Mutating a nanobody against Stutzerimonas ORF111

The target is ORF111 from the Stutzerimonas stutzeri subgroup, and the sequence used may be just one domain of the protein.

Target sequence: MNAAYKIFTDCSSKEAAVKVAKRYFSTIGSEPSTLTIAPYHKGGFLIAGAIPISAHNWPEIIFEALSIAQNVGRAWVITGNIDEELDAWTSDSAISGVSSIQLQVVRTCA

The site is made of strands and adjoining loops, and offers a mix of charged, polar and aromatic side chains. The binder is a nanobody, whose variable loops are called CDR1, CDR2 and CDR3.

Starting nanobody: QVQLVESGGGLVQVGGSLRLSCVVSGSLFSFGAVGWYRQAPGKRREMVADIEGPFNADYAGSVKGRFTISRDNAKKTSYLQMNNVKPEDTGVYYCRLGDDDTYWGQGTQVTVSS

Computed backbone of the complex, before any changes:
């Protein structure tokens, strides 16, 4: 099970965005299983990827994902239907250069 | 495959209101950023509004205060509420989905008449 994240930055270069990504994952203490860093259409760079979640049942998956999230941001807003997904957003990141973060885990039925 | 279907377009009088909808479907859906764009004949497609989650709605200066973008993640739908419409709002309105990949709808025509 993976948690997807999208990290919206104010970076003006890819090199700056790479440094932000390194700090983000160092703070989480986890290596991303996938990683992309590309210009974002509204300006800055978008860092997108996935991190592994070790829990197997849905309540524990949510707890693990949110426990990781608290290390990189505050005041997370949960949207959508929690029975189907965890969709968490914050505009209050602990990482310099980050304007907002989306953390998403989709509940698989299979 | 991701599909976007706009609806709600039509004829509206100057000063009137219209609500556009964009419904997203597909096997894998990440409802991160949604945008509305418009294109008048002979002009480039331009951004009208964009929303990233619950916080980050941005608007073109020409529509600020008149249009409101919103989203309903449970219905996988974005809305564009158009109030106090003007003749310059005439055009084909497209929704855009994507942060790293871009998907476009087929468009819905809005015609503002006096």
């Amino acid at each position: 099970m993976n948690a997807a994240y999208k990290i919206f930055t104010d970076c003006s270069s890819k090199e700056a965005a790479v440094k932000v990504a390194k700090r983000y994952f160092s703070t989480i203490g986890s290596e991303p299983s996938t990683l992309t860093i590309a210009p974002y259409h509204k300006g800055g760079f978008l860092i997108a990827g996935a991190i592994p979640i070790s829990a197997h049942n849905w309540p524990e998956i949510i707890f693990e994902a949110l426990s990781i999230a608290q290390n990189v941001g505050r005041a997370w807003v949960i949207t959508g239907n929690i029975d189907e997904e965890l969709d968490a957003w914050t505009s209050d990141s602990a990482i310099s250069g980050v304007s907002s973060i989306q953390l998403q885990v989709v509940r698989t039925c299979a | 495959q991701v599909q976007l279907v706009e609806s709600g377009g039509g004829l509206v009088q100057v000063g009137g209101s219209l609500r556009l909808s964009c419904v997203v479907s597909g096997s894998l859906f990440s409802f991160g950023a949604v945008g509305w764009y418009r294109q008048a004949p002979g002009k480039r497609r331009e951004m009208v509004a964009d929303i990233e989650g619950p916080f980050n709605a941005d608007y073109a200066g020409s529509v600020k205060g008149r249009f409101t973008i919103s989203r309903d993640n449970a219905k996988k739908t974005s809305y564009l509420q158009m109030n106090n419409v003007k003749p310059e709002d005439t055009g084909v309105y497209y929704c855009r989905l994507g942060d790293d990949d871009t998907y476009w709808g087929q468009g819905t025509q809005v015609t503002v008449s006096s």

Residues are numbered sequentially along each chain, not by an antibody scheme. Every structure here, and every gain, loss or lack of change, is a computational estimate rather than a measurement. Each mutant is built on and compared with the working design, the best one so far.

Mutant 1. G32A adds a methyl group in CDR1, where glycine only grazes target W89 and Q102. The mutant is a better predicted binder and becomes the working design. A32 merely brushes target K6, but the pose shifts: binder S30 gains hydrogen bonds to target E85 and Q102, and binder F31 packs against target A4. Binder E52 loses its salt bridge to target K42, and binder R96 leaves target H41. The benefit probably comes from reseating the loop.

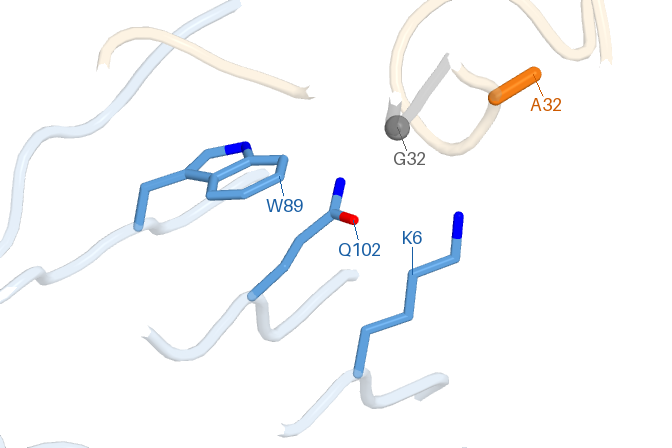
G32A with target K6, W89 and Q102; in the close-ups the old side chain is gray, the new one orange and target residues blue. Throughout, dashed lines are the polar contacts of just the one model drawn; the text follows the consensus of the predictions, so the two can differ.

Mutant 2. D58N neutralizes a CDR2 aspartate that rests against target K42. Predicted affinity falls, and no reliable pose emerges. Since asparagine is almost the same size, the likely cause is lost attraction to the lysine.

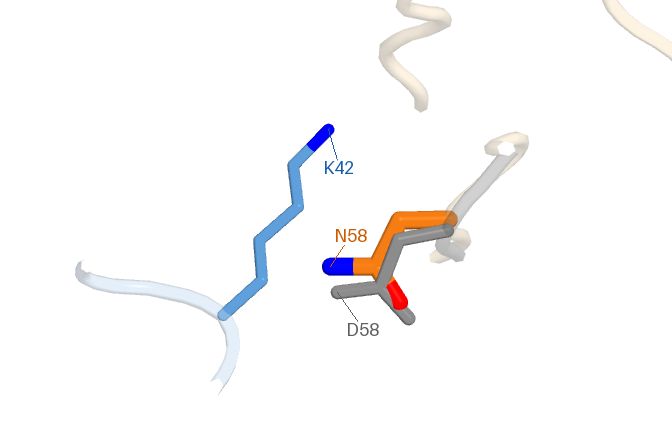
D58N beside target K42.

Mutant 3. S30V+A32T puts branched side chains into CDR1. S30 hydrogen-bonds to target E85, packs on target D87 and bonds through its backbone to target Q102, while A32 skims target K6. The pair is predicted to be strongly deleterious, and the binder cannot be placed with confidence. Losing the serine hydroxyl or crowding position 32 could each be responsible.

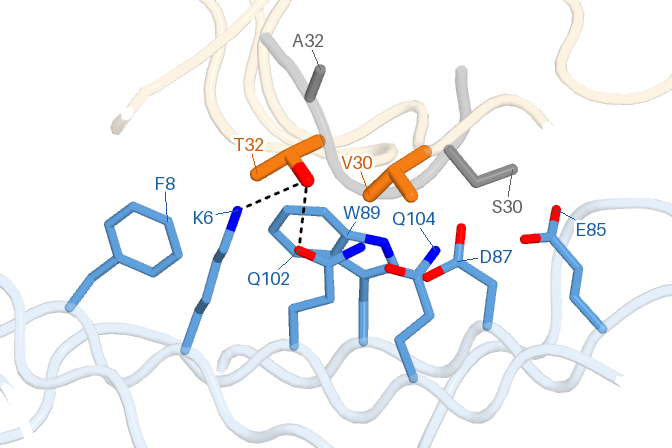
S30V+A32T with target K6, F8, E85, D87, W89, Q102 and Q104.

Mutant 4. D99W replaces a CDR3 aspartate that forms a salt bridge with target K6. The mutation is predicted to stabilize the complex and is kept. W99 packs against target H41, while binder F55 loses touch with target S91. Burying a broad ring may be worth more here than an ion pair that competes with water.

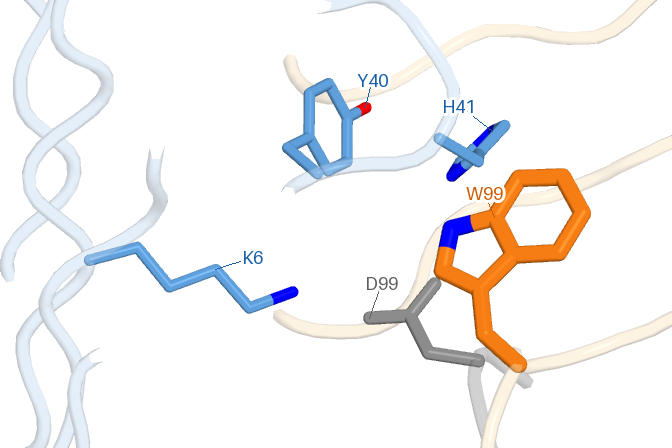
D99W with target K6, Y40 and H41.

Mutant 5. F55D puts an acid in place of a CDR2 phenylalanine that packs against target V77. Predicted affinity is much lower, with no dependable pose. In this version of the loop, the hydrophobic contact seems to be needed, and nothing evidently compensates for its loss.

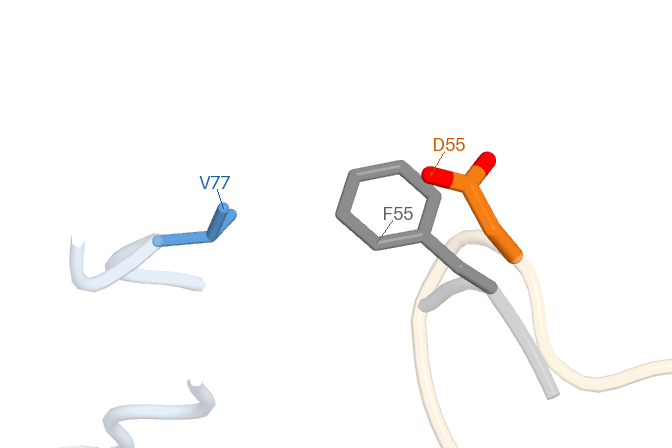
F55D beside target V77.

Mutant 6. E52W+D58V removes two acids from CDR2. E52 forms a salt bridge with target K6, hydrogen-bonds to target Y40 and packs on target F8 and W89; D58 lies against target K42. This is a far poorer predicted binder, and its placement is uncertain. Hydrophobic side chains probably suit these lysines badly, though the two mutations cannot be judged separately.

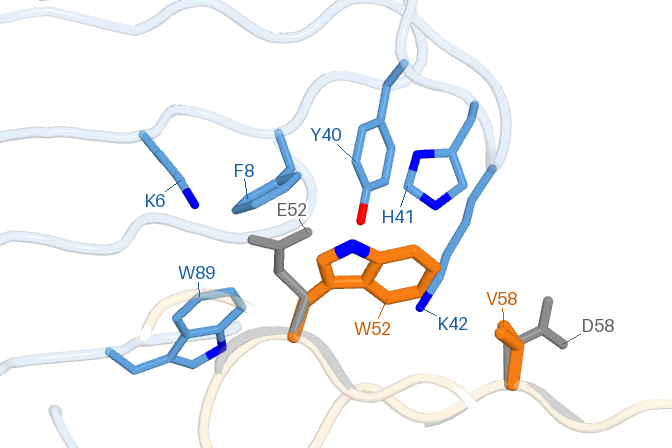
E52W+D58V laid onto the earlier design's pose, with target K6, F8, Y40, H41, K42 and W89.

Mutant 7. G53Y introduces a large ring at a CDR2 glycine that makes only glancing contact with target W89. It is predicted to destabilize the complex severely, and no convincing pose is found. Tyrosine may be too long for the space, or unable to place its hydroxyl usefully.

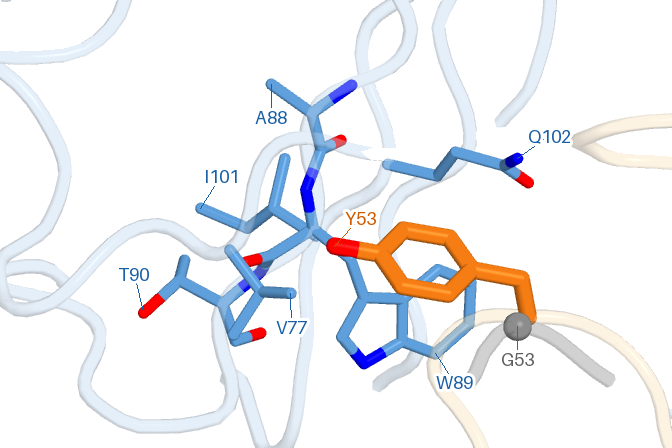
G53Y laid onto the earlier design's pose, with target V77, A88, W89, T90, I101 and Q102.

Mutant 8. A33E+A57T changes alanines in CDR1 and CDR2, neither of which has a lasting contact with the target. Predicted affinity rises sharply, and both mutations enter the working design. E33 hydrogen-bonds to target Y40 and H41, packs against that histidine and forms a salt bridge with target K42. T57 only brushes the same lysine, and binder W99 gives up target H41. The contacts point to glutamate as the main contributor, although it is not tested alone.

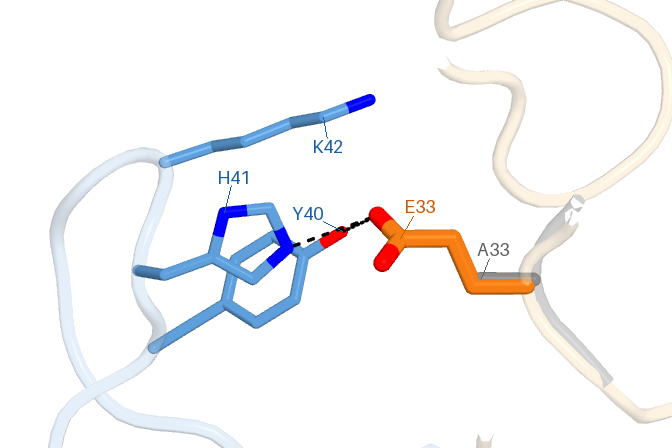
A33E with target Y40, H41 and K42.

Mutant 9. S30K+T57E adds a charge to each of those loops. S30 still engages target E85, D87 and Q102, and T57 lightly touches target K42. The combination is predicted to be highly deleterious, leaving no trustworthy pose. Both new charges look complementary to their neighbors, so charge matching alone is evidently a poor guide. Lysine may be too long to replace a close-fitting serine, but the glutamate could also be at fault.

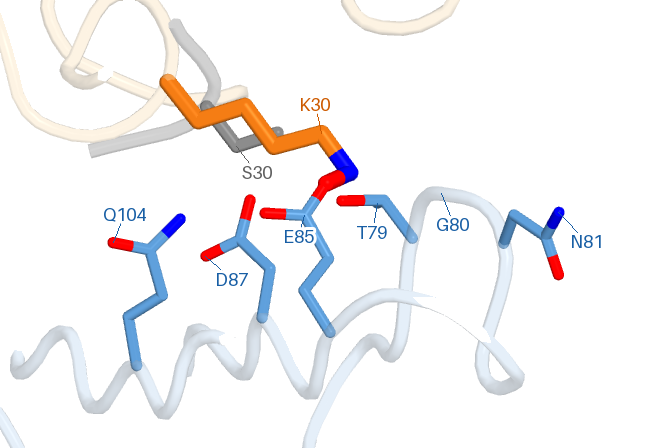
S30K with target T79, G80, N81, E85, D87 and Q104.

Mutant 10. F31M+E52D alters CDR1 and CDR2. F31 packs on target A4, Y5, K6, Q102 and Q104, with a backbone hydrogen bond to that lysine; E52 contacts target K6, F8, Y40 and W89. Predicted affinity falls steeply. Yet most contacts survive: M31 loses only target Y5, D52 loses only target W89, and binder framework residue N73 gains a hydrogen bond to target D87. These changes hardly explain so large a drop, though the shorter acid may strain to reach its partners.

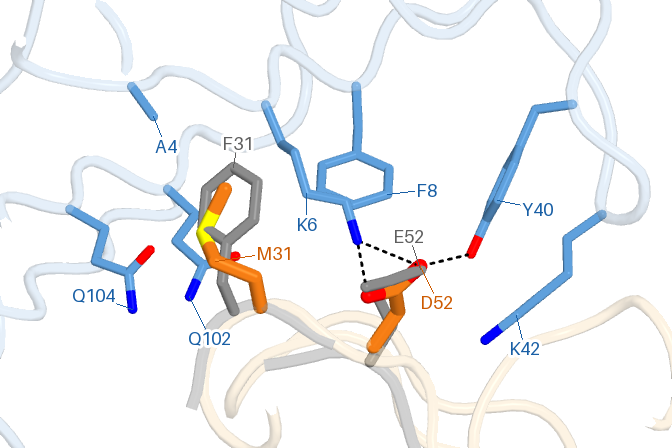
F31M+E52D with target A4, K6, F8, Y40, K42, Q102 and Q104.

Mutant 11. E52M+N56S changes the same glutamate, paired with target K6 and Y40, and a CDR2 asparagine whose backbone hydrogen-bonds to target K42. The result is a much poorer predicted binder with no well-defined pose. Methionine has similar reach but no carboxylate, which suggests that length alone is insufficient at position 52. The serine may also contribute.

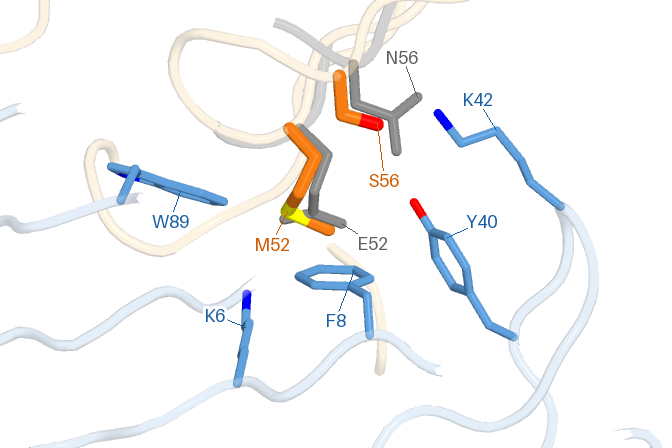
E52M+N56S with target K6, F8, Y40, K42 and W89.

Mutant 12. G53H+F55D revisits two CDR2 positions: G53 grazes target W89, and F55 packs on target V77 and W89. Together the mutations are predicted to be beneficial, and both are carried forward. H53 packs on target W89 and Q102 and hydrogen-bonds to target S100. D55 lies against target W89 and hydrogen-bonds to target S91. Nearby, binder N56 adds a hydrogen bond to target K42, while binder S30 loses its bond to target Q102. F55D fared badly alone in an earlier design, so histidine may reposition the loop and give the acid a polar partner.

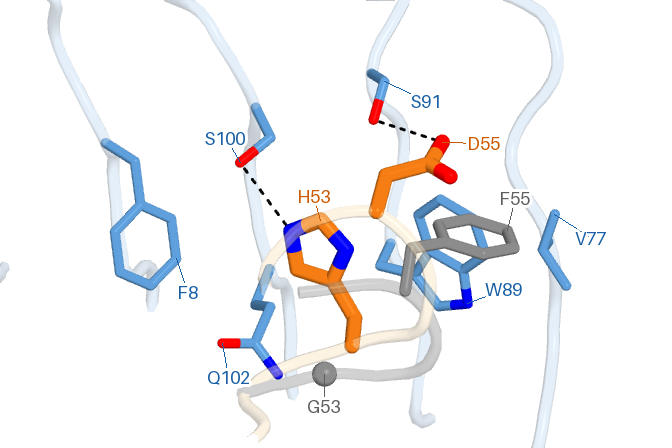
G53H+F55D with target F8, V77, W89, S91, S100 and Q102.

Mutant 13. D50Y replaces a CDR2 aspartate that packs against target K42 and forms a salt bridge with it. The mutation is predicted to destabilize the complex greatly. Y50 packs on target H41 and K42, but the salt bridge is gone, as is the one from binder E33 to that lysine. The ring apparently disrupts the cluster of acids, and extra packing does not repay the loss.

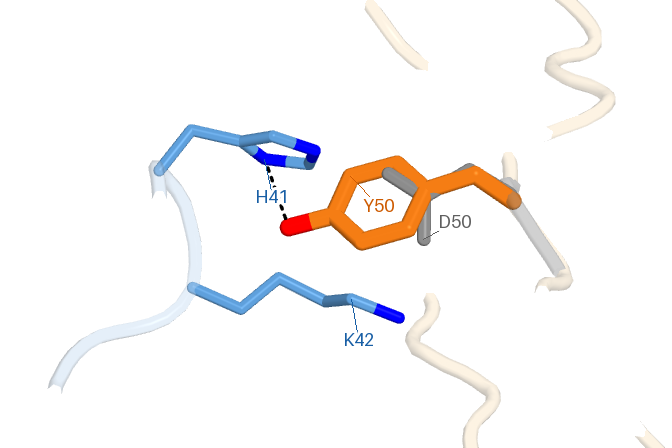
D50Y with target H41 and K42.

Mutant 14. L28M+N56D changes a CDR1 leucine that packs on target V106 and the asparagine that hydrogen-bonds to target K42. Predicted affinity is lower. M28 leaves the valine and just grazes target Q104. D56 gains a salt bridge to target K42 and a hydrogen bond to target Y40, but binder E52 loses that tyrosine and binder D50 packs less well on the lysine. Another acid may simply compete for the same partners, or the lost leucine contact may be to blame.

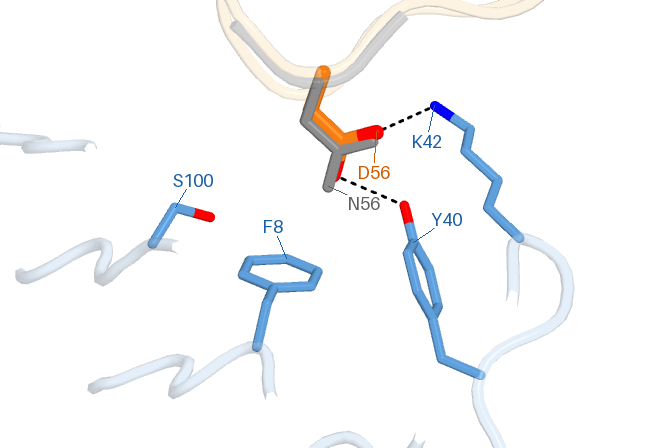
N56D with target F8, Y40, K42 and S100.

Mutant 15. F31G removes the CDR1 ring that spreads across target A4, Y5, K6, Q102, L103 and Q104. The mutation is predicted to be roughly neutral, and the working design keeps F31. Glycine retains the backbone hydrogen bond to target K6, while packing on target H41 passes from binder E33 to binder W99. The backbone may matter more than the ring here, which makes E52D the likelier culprit in mutant 10.

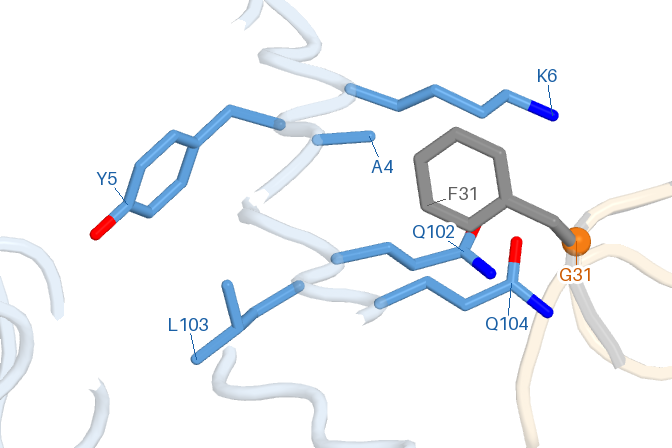
F31G with target A4, Y5, K6, Q102, L103 and Q104.

Mutant 16. H53F swaps rings at the CDR2 position that packs on target W89 and Q102 and hydrogen-bonds to target S100. Predicted affinity is far lower, and the pose becomes unreliable. Phenylalanine is larger and cannot make that hydrogen bond. Taken with G53Y, this suggests the site prefers a compact polar ring.

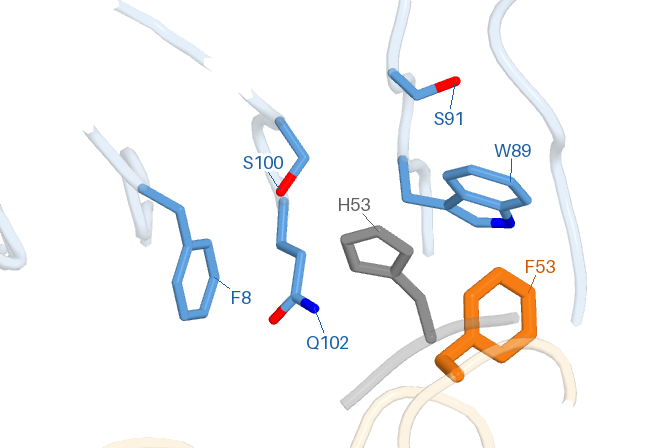
H53F with target F8, W89, S91, S100 and Q102.

The best design overall is mutant 12, which carries G32A+A33E+G53H+F55D+A57T+D99W. It is a far better predicted binder than the starting nanobody, and its interface is modelled with confidence.

Final nanobody: QVQLVESGGGLVQVGGSLRLSCVVSGSLFSFAEVGWYRQAPGKRREMVADIEHPDNTDYAGSVKGRFTISRDNAKKTSYLQMNNVKPEDTGVYYCRLGWDDTYWGQGTQVTVSS

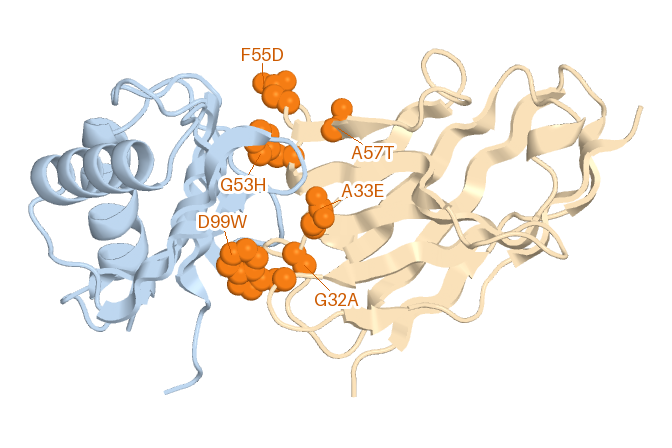
The whole final complex, with the target pale blue, the binder pale orange and side chains that differ from the start as orange spheres.

The predictions favor a binder that meets target Y40, H41 and K42 with acids at positions 33, 50 and 58, alongside a neutral asparagine at 56. They favor glutamate at binder position 52, reaching target K6 and Y40. Around target W89, S91 and S100, they prefer binder H53, with D55 favored only in its company. In CDR1, the preferred residues are serine at 30 facing target E85, alanine at 32 and leucine at 28 against target V106, though support for the serine and leucine comes from paired mutations. Binder position 31 appears to need mainly its backbone bond to target K6. In CDR3, tryptophan is favored over aspartate at 99, where it finally packs on target K6 and L46.

The changes to avoid, by these predictions, are neutralizing the acids near the target's lysines, shortening binder E52, putting phenylalanine or tyrosine at binder position 53, and adding charge merely because an opposite charge lies nearby.